# Reading a Small Helical Binder Against a TIGR04076 Family Protein

The target is a TIGR04076 family protein from a Thermoproteota archaeon.

Target sequence: MSPWWTTKFIIHLAAEMADVWVTVQRVSGSCPVHSEGDRFVLREGFALDSLGGSVCLHALLGMAALLWALGHGHSPEELSLGNPPLLACPDPGPPLSCGGRVLFRLEVRE

Starting binder sequence: DDEEQRERQARAQAKAFILFLAKVDKIAREIAAEAGDEELVPEIRREVLSKFLRMRLFPGVDPDFRREALEAFLQ

Structure prediction before any mutation:
Amino acid sequence: MSPWWTTKFIIHLAAEMADVWVTVQRVSGSCPVHSEGDRFVLREGFALDSLGGSVCLHALLGMAALLWALGHGHSPEELSLGNPPLLACPDPGPPLSCGGRVLFRLEVRE
Amino acid sequence: DDEEQRERQARAQAKAFILFLAKVDKIAREIAAEAGDEELVPEIRREVLSKFLRMRLFPGVDPDFRREALEAFLQ
Repeated sequence: MSPWWTTKFIIHLAAEMADVWVTVQRVSGSCPVHSEGDRFVLREGFALDSLGGSVCLHALLGMAALLWALGHGHSPEELSLGNPPLLACPDPGPPLSCGGRVLFRLEVRE
Repeated sequence: DDEEQRERQARAQAKAFILFLAKVDKIAREIAAEAGDEELVPEIRREVLSKFLRMRLFPGVDPDFRREALEAFLQ
């Protein structure tokens, strides 16, 4: 199935990836998953490390592209984000859902 | 403002997707150069994107925008 260059492609892609750390900066209302100060990291563009905690699926899906871009060295400015990048949870909150509003801070670490 | 933040995040995700397509092209060109076969470039671009679309790795990107960008990239 896979062409001979597939492994090379993945190696090239991963070679330039940095870890992107995510910190919960603020929780307004209640969130069943996250508390302020919670952290998780996307390691080398592929591996989500929850650091022993839970990670909200909706939040992760809503930031996946940005985690990838930041991990590949693209700046917040290039993405038209603030510095540091702050992302809101995509959950609309009450009355459309039971979730609280969560604000995430993203940071690229060497 | 929640609506402004959502729009900013959506635009950032679209930009990230375009940057991903550029990265695929760059790596495809590097691999083709290493193999001495420039005709590998379109093959790699097509195969990688087919796999990535199947995996739905960019779920936050607007589907219509994603489709249009991929059509342009594969032409």

Every structure and every effect on binding described here is a computational call, resting on how a structure prediction model scored the interface, and nothing has been measured.

## Helix 2 and the loop near Leu61

The first variant carries one mutation in the binder's helix 2: arginine 45 to lysine. It brings no predicted change, so the starting design stays the reference. Neither the old side chain nor the new one has a steady contact with the target. The swap also keeps the positive charge, so there is little reason to expect the interface to notice it.

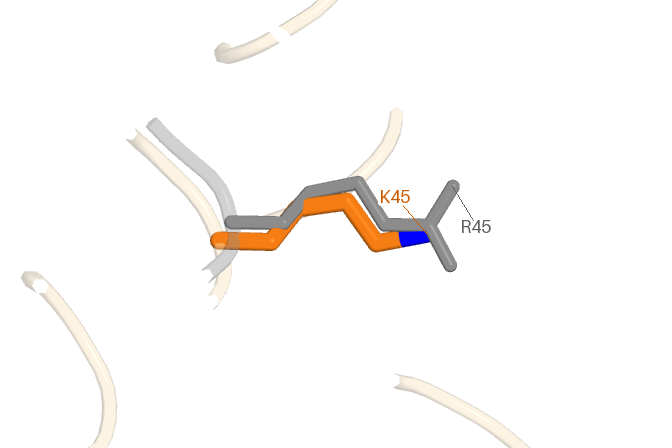
Arginine 45 (gray) to lysine (orange) in the binder, with no target residue close enough to be drawn in blue. Each close-up shows one of several predicted models, with close polar atoms joined by dashes; the discussion ignores those that don't recur across predictions.

The next variant changes the loop after helix 2: proline 59 to alanine. This is a better predicted binder, and it becomes the reference. In the starting design, Pro59 packs against the target's Leu61, and the smaller alanine gives that contact up. Meanwhile Lys23, on the binder's helix 1, now reaches the target's Leu13 and His74 and hydrogen-bonds to the backbone of His72. A fair inference is that the proline's contact with Leu61 is worth little, since losing it does not stop the gain.

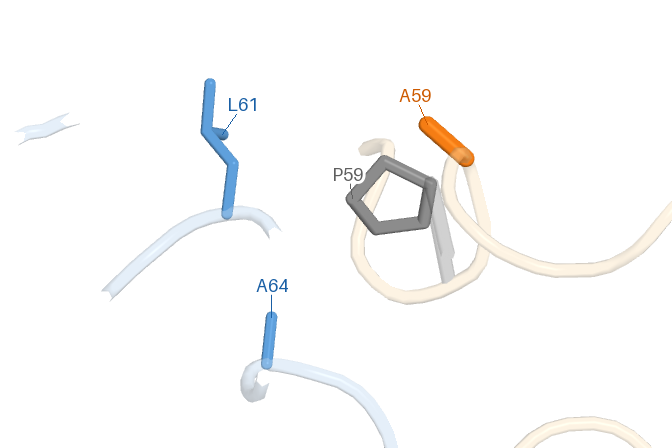
Proline 59 to alanine in the binder loop, near the target's Leu61 and Ala64.

Three mutations come together in the following variant: phenylalanine 20 to leucine on helix 1, leucine 57 to phenylalanine in the loop, and phenylalanine 65 to leucine on helix 3. The result is a predicted loss, and the reference stays as it was. Leu20 still packs on the target's Trp68, as Phe20 does. Phe57 keeps the contact Leu57 has with Trp68 and adds Ala64, while residue 65 has no steady target contact in either form. Gln13 gains a hydrogen bond to the backbone of Gly62, but the contacts Lys23 makes with Leu13, His72 and His74 disappear. One possible reason is that leucine at position 20 offers Trp68 no aromatic ring, though with three mutations at once the loss cannot be pinned on any of them.

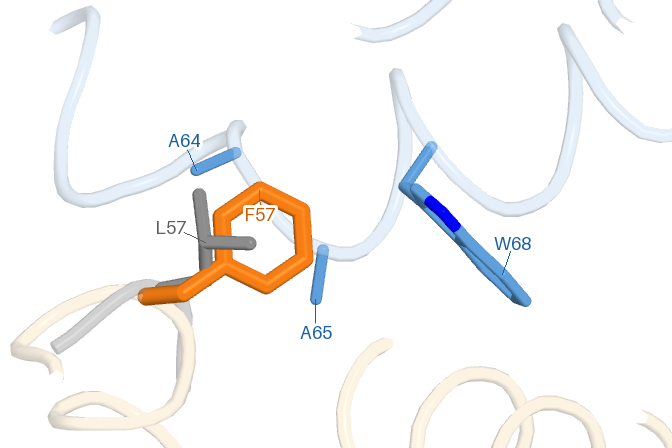
Leucine 57 to phenylalanine in the binder loop, beside the target's Ala64, Ala65 and Trp68.

## Helix 1 and the turn after helix 2

Here the mutation is alanine 14 to arginine, on helix 1. It is a predicted gain, and the variant becomes the reference. Neither alanine nor arginine at this position has a steady contact with the target. The one new contact listed nearby belongs to the neighboring Gln13, whose side chain now hydrogen-bonds to the backbone of the target's Gly62. That bond also appears in the previous variant, which is a poorer predicted binder, so it is not a sufficient explanation. The contacts leave this gain largely unexplained.

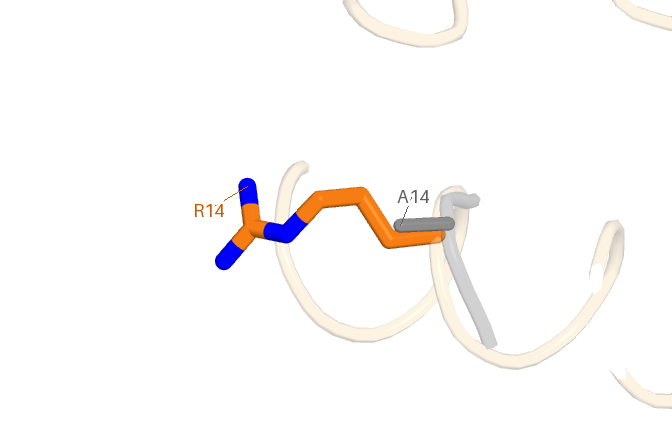
Alanine 14 to arginine on the binder's helix 1, with no target residue close enough to be drawn.

The next variant combines phenylalanine 52 to glycine at the end of helix 2 with arginine 56 to glycine and glycine 60 to alanine in the loop that follows. Together they give a predicted gain, and all three carry forward into the reference. Phe52 makes only marginal contact with the target's Leu13 and Trp68, and Gly52 makes none. Residue 56 has no steady contact before or after, and Ala60 just reaches Leu61 and Gly62. Around them the contacts rearrange: the binder's Leu53 packs on Phe9 and Ile10, and Arg54 on Leu13, while Lys23 loses Leu13, its salt bridge with Glu16 and its hydrogen bond to the backbone of His72. It seems likely that Phe52, large as it is, contributes little here and can be spared. Which of the three mutations brings the gain is unknown.

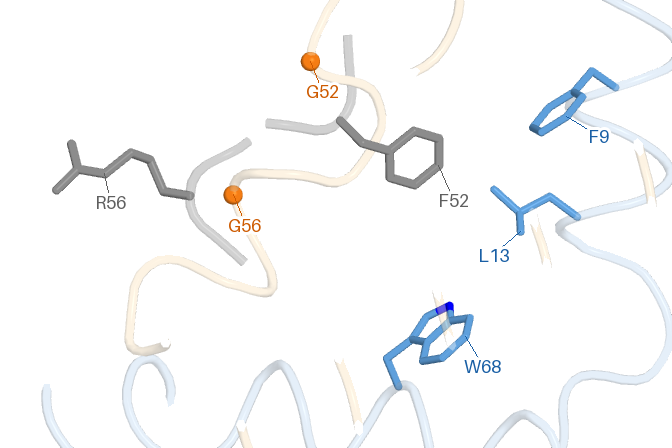
Phenylalanine 52 and arginine 56 to glycine in the binder, near the target's Phe9, Leu13 and Trp68.

## Helix 1 from Leu87 to His74

This variant holds two mutations on helix 1, glutamine 9 to valine and leucine 19 to tryptophan, and one on helix 2, arginine 54 to phenylalanine. It is a large predicted loss, and the reference is unchanged. The model no longer settles on a dependable placement for the binder, so there are no new contacts to read. What is at stake is clear from the reference: Gln9 packs on the target's Leu87 and Ala88 and hydrogen-bonds to the backbone of Ala88, Leu19 packs on His74, and Arg54 packs on Leu13 and Phe46. Valine's side chain cannot hydrogen-bond, so the link from position 9 to Ala88 cannot survive, which may be part of the cost. The three mutations remain tangled together.

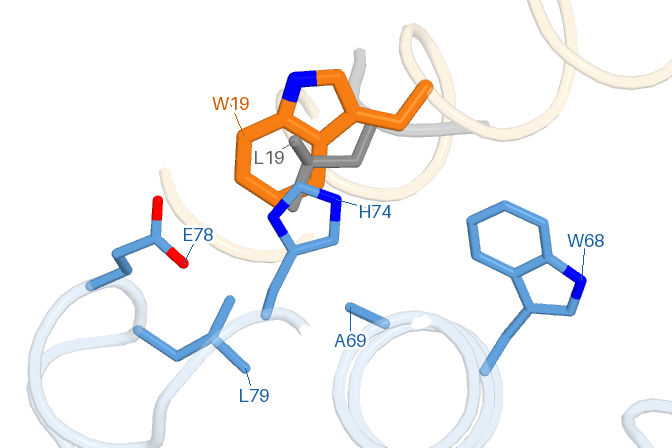
Leucine 19 to tryptophan on the binder's helix 1, near the target's Trp68, Ala69, His74, Glu78 and Leu79.

Next come aspartate 1 to glycine at the binder's start, glutamine 13 to glutamate and leucine 19 to glutamine, the last two on helix 1. This is a poorer predicted binder, and the reference holds. Residue 1 has no steady target contact in either form. Glu13 still packs on the target's Leu66 but loses the hydrogen bond to the backbone of Gly62. Gln19 keeps packing on His74 and even adds a hydrogen bond to it. Lys23 regains Leu13, Glu16 and the backbone of His72, while Leu53 and Arg54 let go of Phe9, Ile10 and Leu13. Glutamine is more polar than leucine, so it may be less at ease packed against the target, but this variant does not isolate that effect. It does show that an added hydrogen bond need not bring a better prediction.

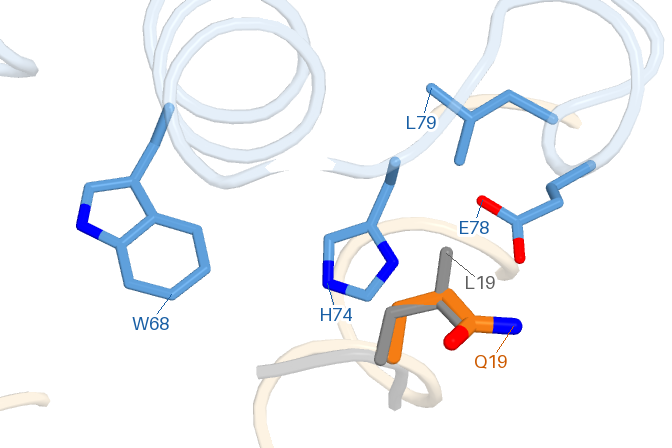
Leucine 19 to glutamine on the binder's helix 1, near the target's Trp68, His74, Glu78 and Leu79.

Four mutations make up the next variant: alanine 12 to leucine, alanine 16 to glycine and leucine 19 to glutamine on helix 1, and phenylalanine 58 to methionine in the loop. The predicted loss is large, and the reference stays. Again the model gives no reliable placement, so only the old contacts can be described. Ala12 sits against the target's Leu66, Leu79 and Leu81; Ala16 packs on Ala65; Leu19 packs on His74; and Phe58 covers Ala65 and Trp68. Leucine is bulkier than alanine, so crowding at position 12 is one plausible reason, but any of the four could be responsible.

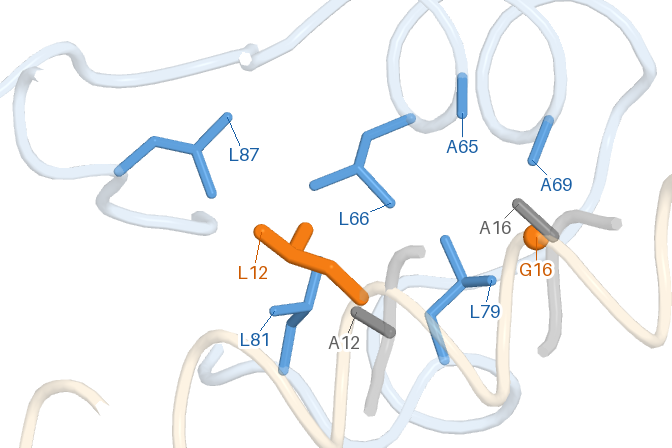
Alanine 12 to leucine and alanine 16 to glycine, with the variant laid onto the earlier design's pose beside the target's Ala65, Leu66, Ala69, Leu79, Leu81 and Leu87.

## The surface around Trp4, Trp5 and Phe9

On helix 1, glutamine 9 becomes lysine and isoleucine 31 becomes tyrosine; on helix 2, isoleucine 44 becomes phenylalanine. The combination is a predicted loss, and the reference is kept. Lys9 retains the hydrogen bond to the backbone of the target's Ala88 but no longer packs on Leu87 and Ala88. Tyr31 still packs on Lys8 and Phe9 and gains hydrogen bonds to their backbones. Phe44 holds on to Trp5 but loses Phe9. Elsewhere, Lys51 gains Thr6 and Leu57 gains Ala64, while Gln5 loses its bond to the backbone of Leu86, Val24 loses Phe9 and Ala35 loses Trp4. The two larger aromatic side chains may fit this surface less neatly than the isoleucines, although no single mutation can be blamed.

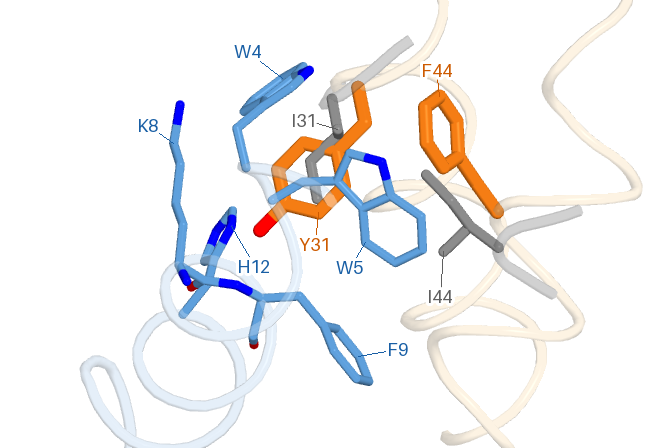
Isoleucine 31 to tyrosine and isoleucine 44 to phenylalanine in the binder, facing the target's Trp4, Trp5, Lys8, Phe9 and His12.

A single mutation follows on helix 1: alanine 32 to glycine. The variant is level with the reference, which remains in place. Residue 32 has no steady target contact with either side chain. Nearby, Glu30 loses its hydrogen bond to the target's His12, which suggests that this one bond carries little weight in the prediction.

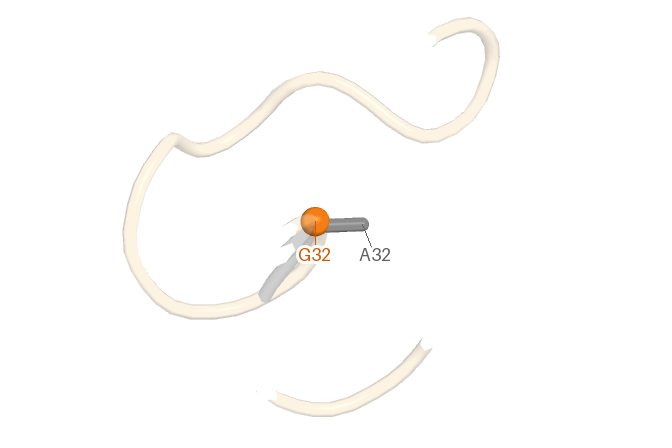
Alanine 32 to glycine on the binder's helix 1, with no target residue close enough to be drawn.

Arginine 45 to lysine now returns, this time in the updated reference. Binding is predicted to be about the same, and the mutation is not carried forward. Position 45 on helix 2 still makes no steady contact with the target. Lys23 no longer packs on Trp68 in this model, without visible effect on the ranking. As before, the positive charge is preserved.

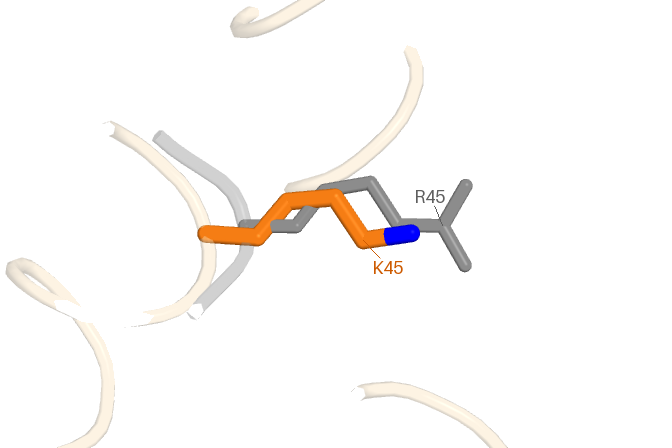
Arginine 45 to lysine in the updated binder, with no target residue close enough to be drawn.

Near the start of helix 2, proline 42 changes to lysine. The prediction barely moves, and the reference stays. Neither residue has a steady target contact. Leu40 additionally packs on the target's Trp5, but that does not translate into a predicted gain. Position 42 appears to tolerate a charged side chain because it lies off the contact surface.

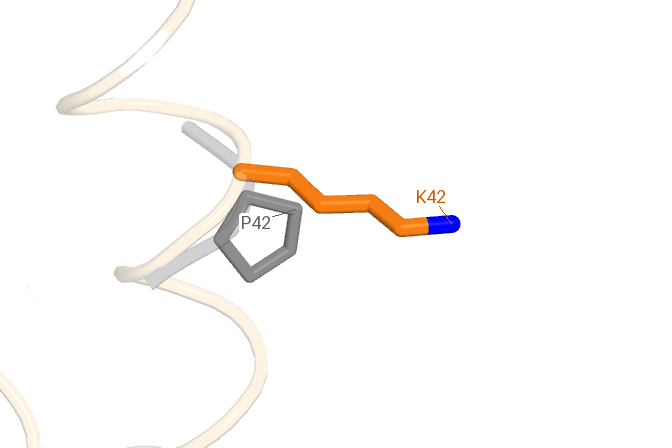
Proline 42 to lysine on the binder's helix 2, with no target residue close enough to be drawn.

One residue along, glutamate 43 changes to glutamine. This too is a predicted tie, and the reference is retained. Glu43 has only a slight contact with the target's Trp5, and Gln43 has no steady one. Ile31 picks up Trp4 and Trp5, while Leu53 loses Ile10 and Arg54 loses Phe46. Removing the negative charge seems to matter little, as expected where the side chain does so little at the interface.

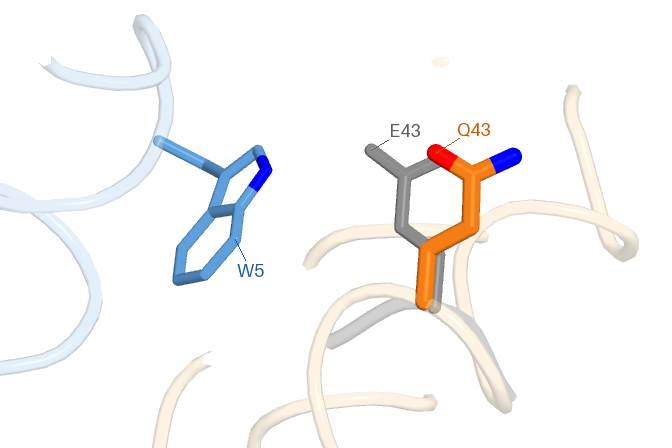
Glutamate 43 to glutamine on the binder's helix 2, near the target's Trp5.

## The loop facing Ala65 and Trp68

In the loop after helix 2, phenylalanine 58 changes to isoleucine, with nothing else altered. The predicted loss is large, and the reference is unchanged. Phe58 packs on the target's Ala65 and Trp68; Ile58 has no steady contact with either. Leu53 also loses Phe9 and Ile10, and Arg54 loses Leu13. Isoleucine is greasy too, but it is smaller and has no aromatic ring, which is the likely reason it cannot stand in. Because this mutation is alone, the loss belongs to it.

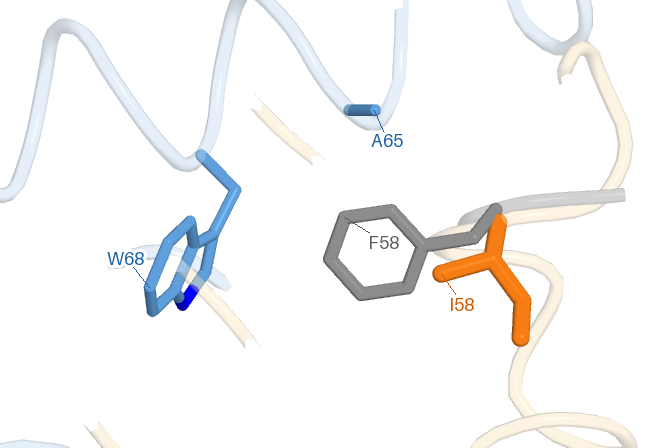
Phenylalanine 58 to isoleucine in the binder loop, against the target's Ala65 and Trp68.

The next variant joins aspartate 1 to threonine, leucine 19 to glycine on helix 1, and phenylalanine 58 to leucine in the loop. It is a far poorer predicted binder, and the reference stands. The model again finds no trustworthy placement. In the reference, residue 1 has no steady contact, Leu19 packs on the target's His74, and Phe58 packs on Ala65 and Trp68. Leucine, like isoleucine, lacks the aromatic ring, so position 58 probably contributes to the loss. Glycine also strips position 19 of its side chain, and the shares cannot be separated.

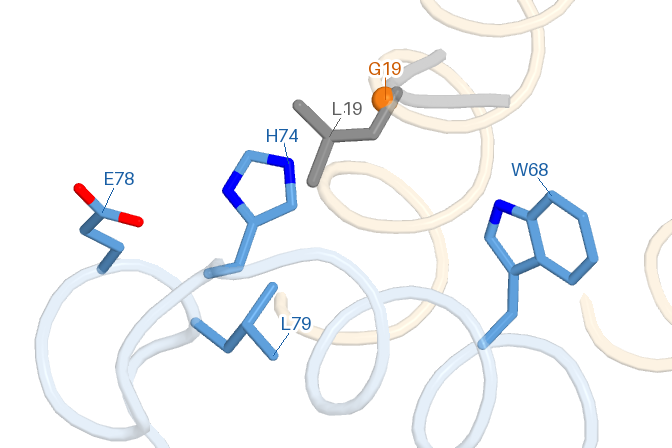
Leucine 19 to glycine on the binder's helix 1, near the target's Trp68, His74, Glu78 and Leu79.

## Across helices 1, 2 and 3

This variant carries glutamine 13 to asparagine on helix 1, valine 41 to isoleucine and glutamate 47 to aspartate on helix 2, and leucine 70 to threonine on helix 3. It is a predicted gain, and all four mutations enter the reference. Asn13 keeps packing on the target's Leu66 but loses the hydrogen bond to the backbone of Gly62. Asp47 keeps Trp5 and loses Pro3. Residues 41 and 70 have no steady target contact before or after. Leu19 adds Leu79, and Lys23 adds Leu13 and a salt bridge with Glu16, while Leu53 and Arg54 lose Phe9, Ile10 and Leu13. The opposite charges of Lys23 and Glu16 may help, yet the same pair also forms in a variant with a predicted loss, so it cannot be the whole account. The credit stays shared.

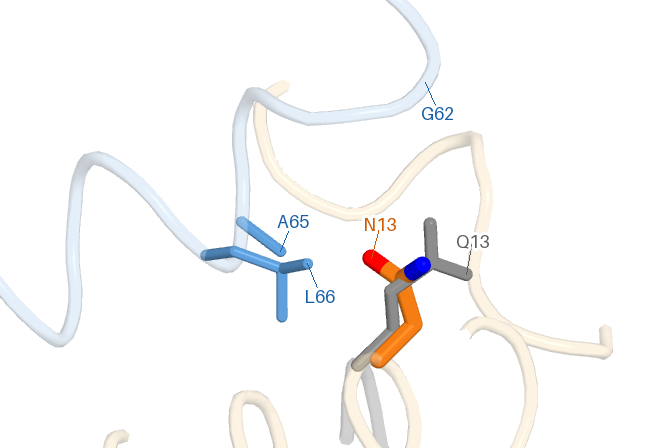
Glutamine 13 to asparagine on the binder's helix 1, near the target's Gly62, Ala65 and Leu66.

This last variant is the best predicted design overall, and it ranks far ahead of the starting design.

Final binder sequence: DDEEQRERQARANRKAFILFLAKVDKIAREIAAEAGDEELIPEIRRDVLSKGLRMGLFAAVDPDFRREATEAFLQ

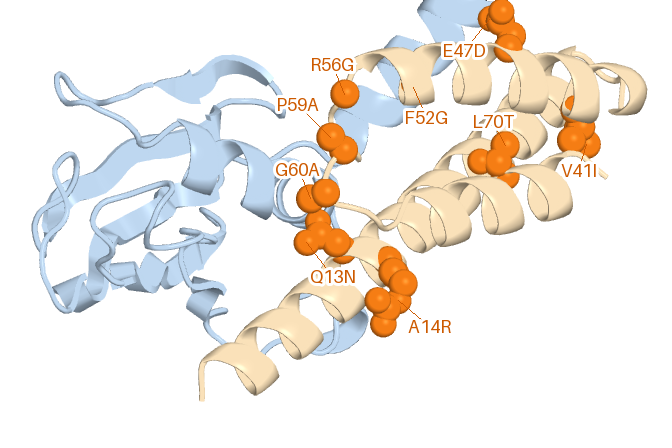
The whole final complex, with the target in pale blue, the binder in pale orange, and the side chains that differ from the start shown as orange spheres.

## What this target wants from a binder

The clearest lesson concerns position 58. The predictions favor phenylalanine there, against the target's Ala65 and Trp68. Isoleucine alone brings a large predicted loss, and the variants with methionine or leucine, though mixed with other mutations, agree. Avoid replacing this ring with an aliphatic side chain.

Along helix 1, the predictions favor keeping leucine at 19, near His74, Glu78 and Leu79: tryptophan, glutamine and glycine all appear only in losing variants, but always with other mutations. With the same caution, keep glutamine at 9, which both packs on Leu87 and hydrogen-bonds to the backbone of Ala88, and small alanines at 12 and 16. Phe20 and Lys23 meet Trp68, and Lys23 can also pair with Glu16, but its contacts come and go in better and poorer variants alike.

Around Trp4, Trp5 and Phe9, the interface rests on aliphatic side chains: Val24, Ile27, Ile31, Leu40, Ile44 and Val48. Larger aromatics at 31 and 44 appear only in a combined losing variant, so the case against them is tentative. Asp2, facing Arg101, and Gln5, at the backbone of Leu86, offer polar anchors at the edge, though neither is tested by mutation.

Away from the contacts there is more freedom. Positions 32, 42, 43 and 45 accept the changes tried with no predicted difference. Alanine at 59 and arginine at 14 each bring a predicted gain alone, the latter without a contact to explain it. So the predictions favor protecting the aromatic anchor and the close-packed helix faces first, then exploring the quieter positions, without counting every new hydrogen bond as progress.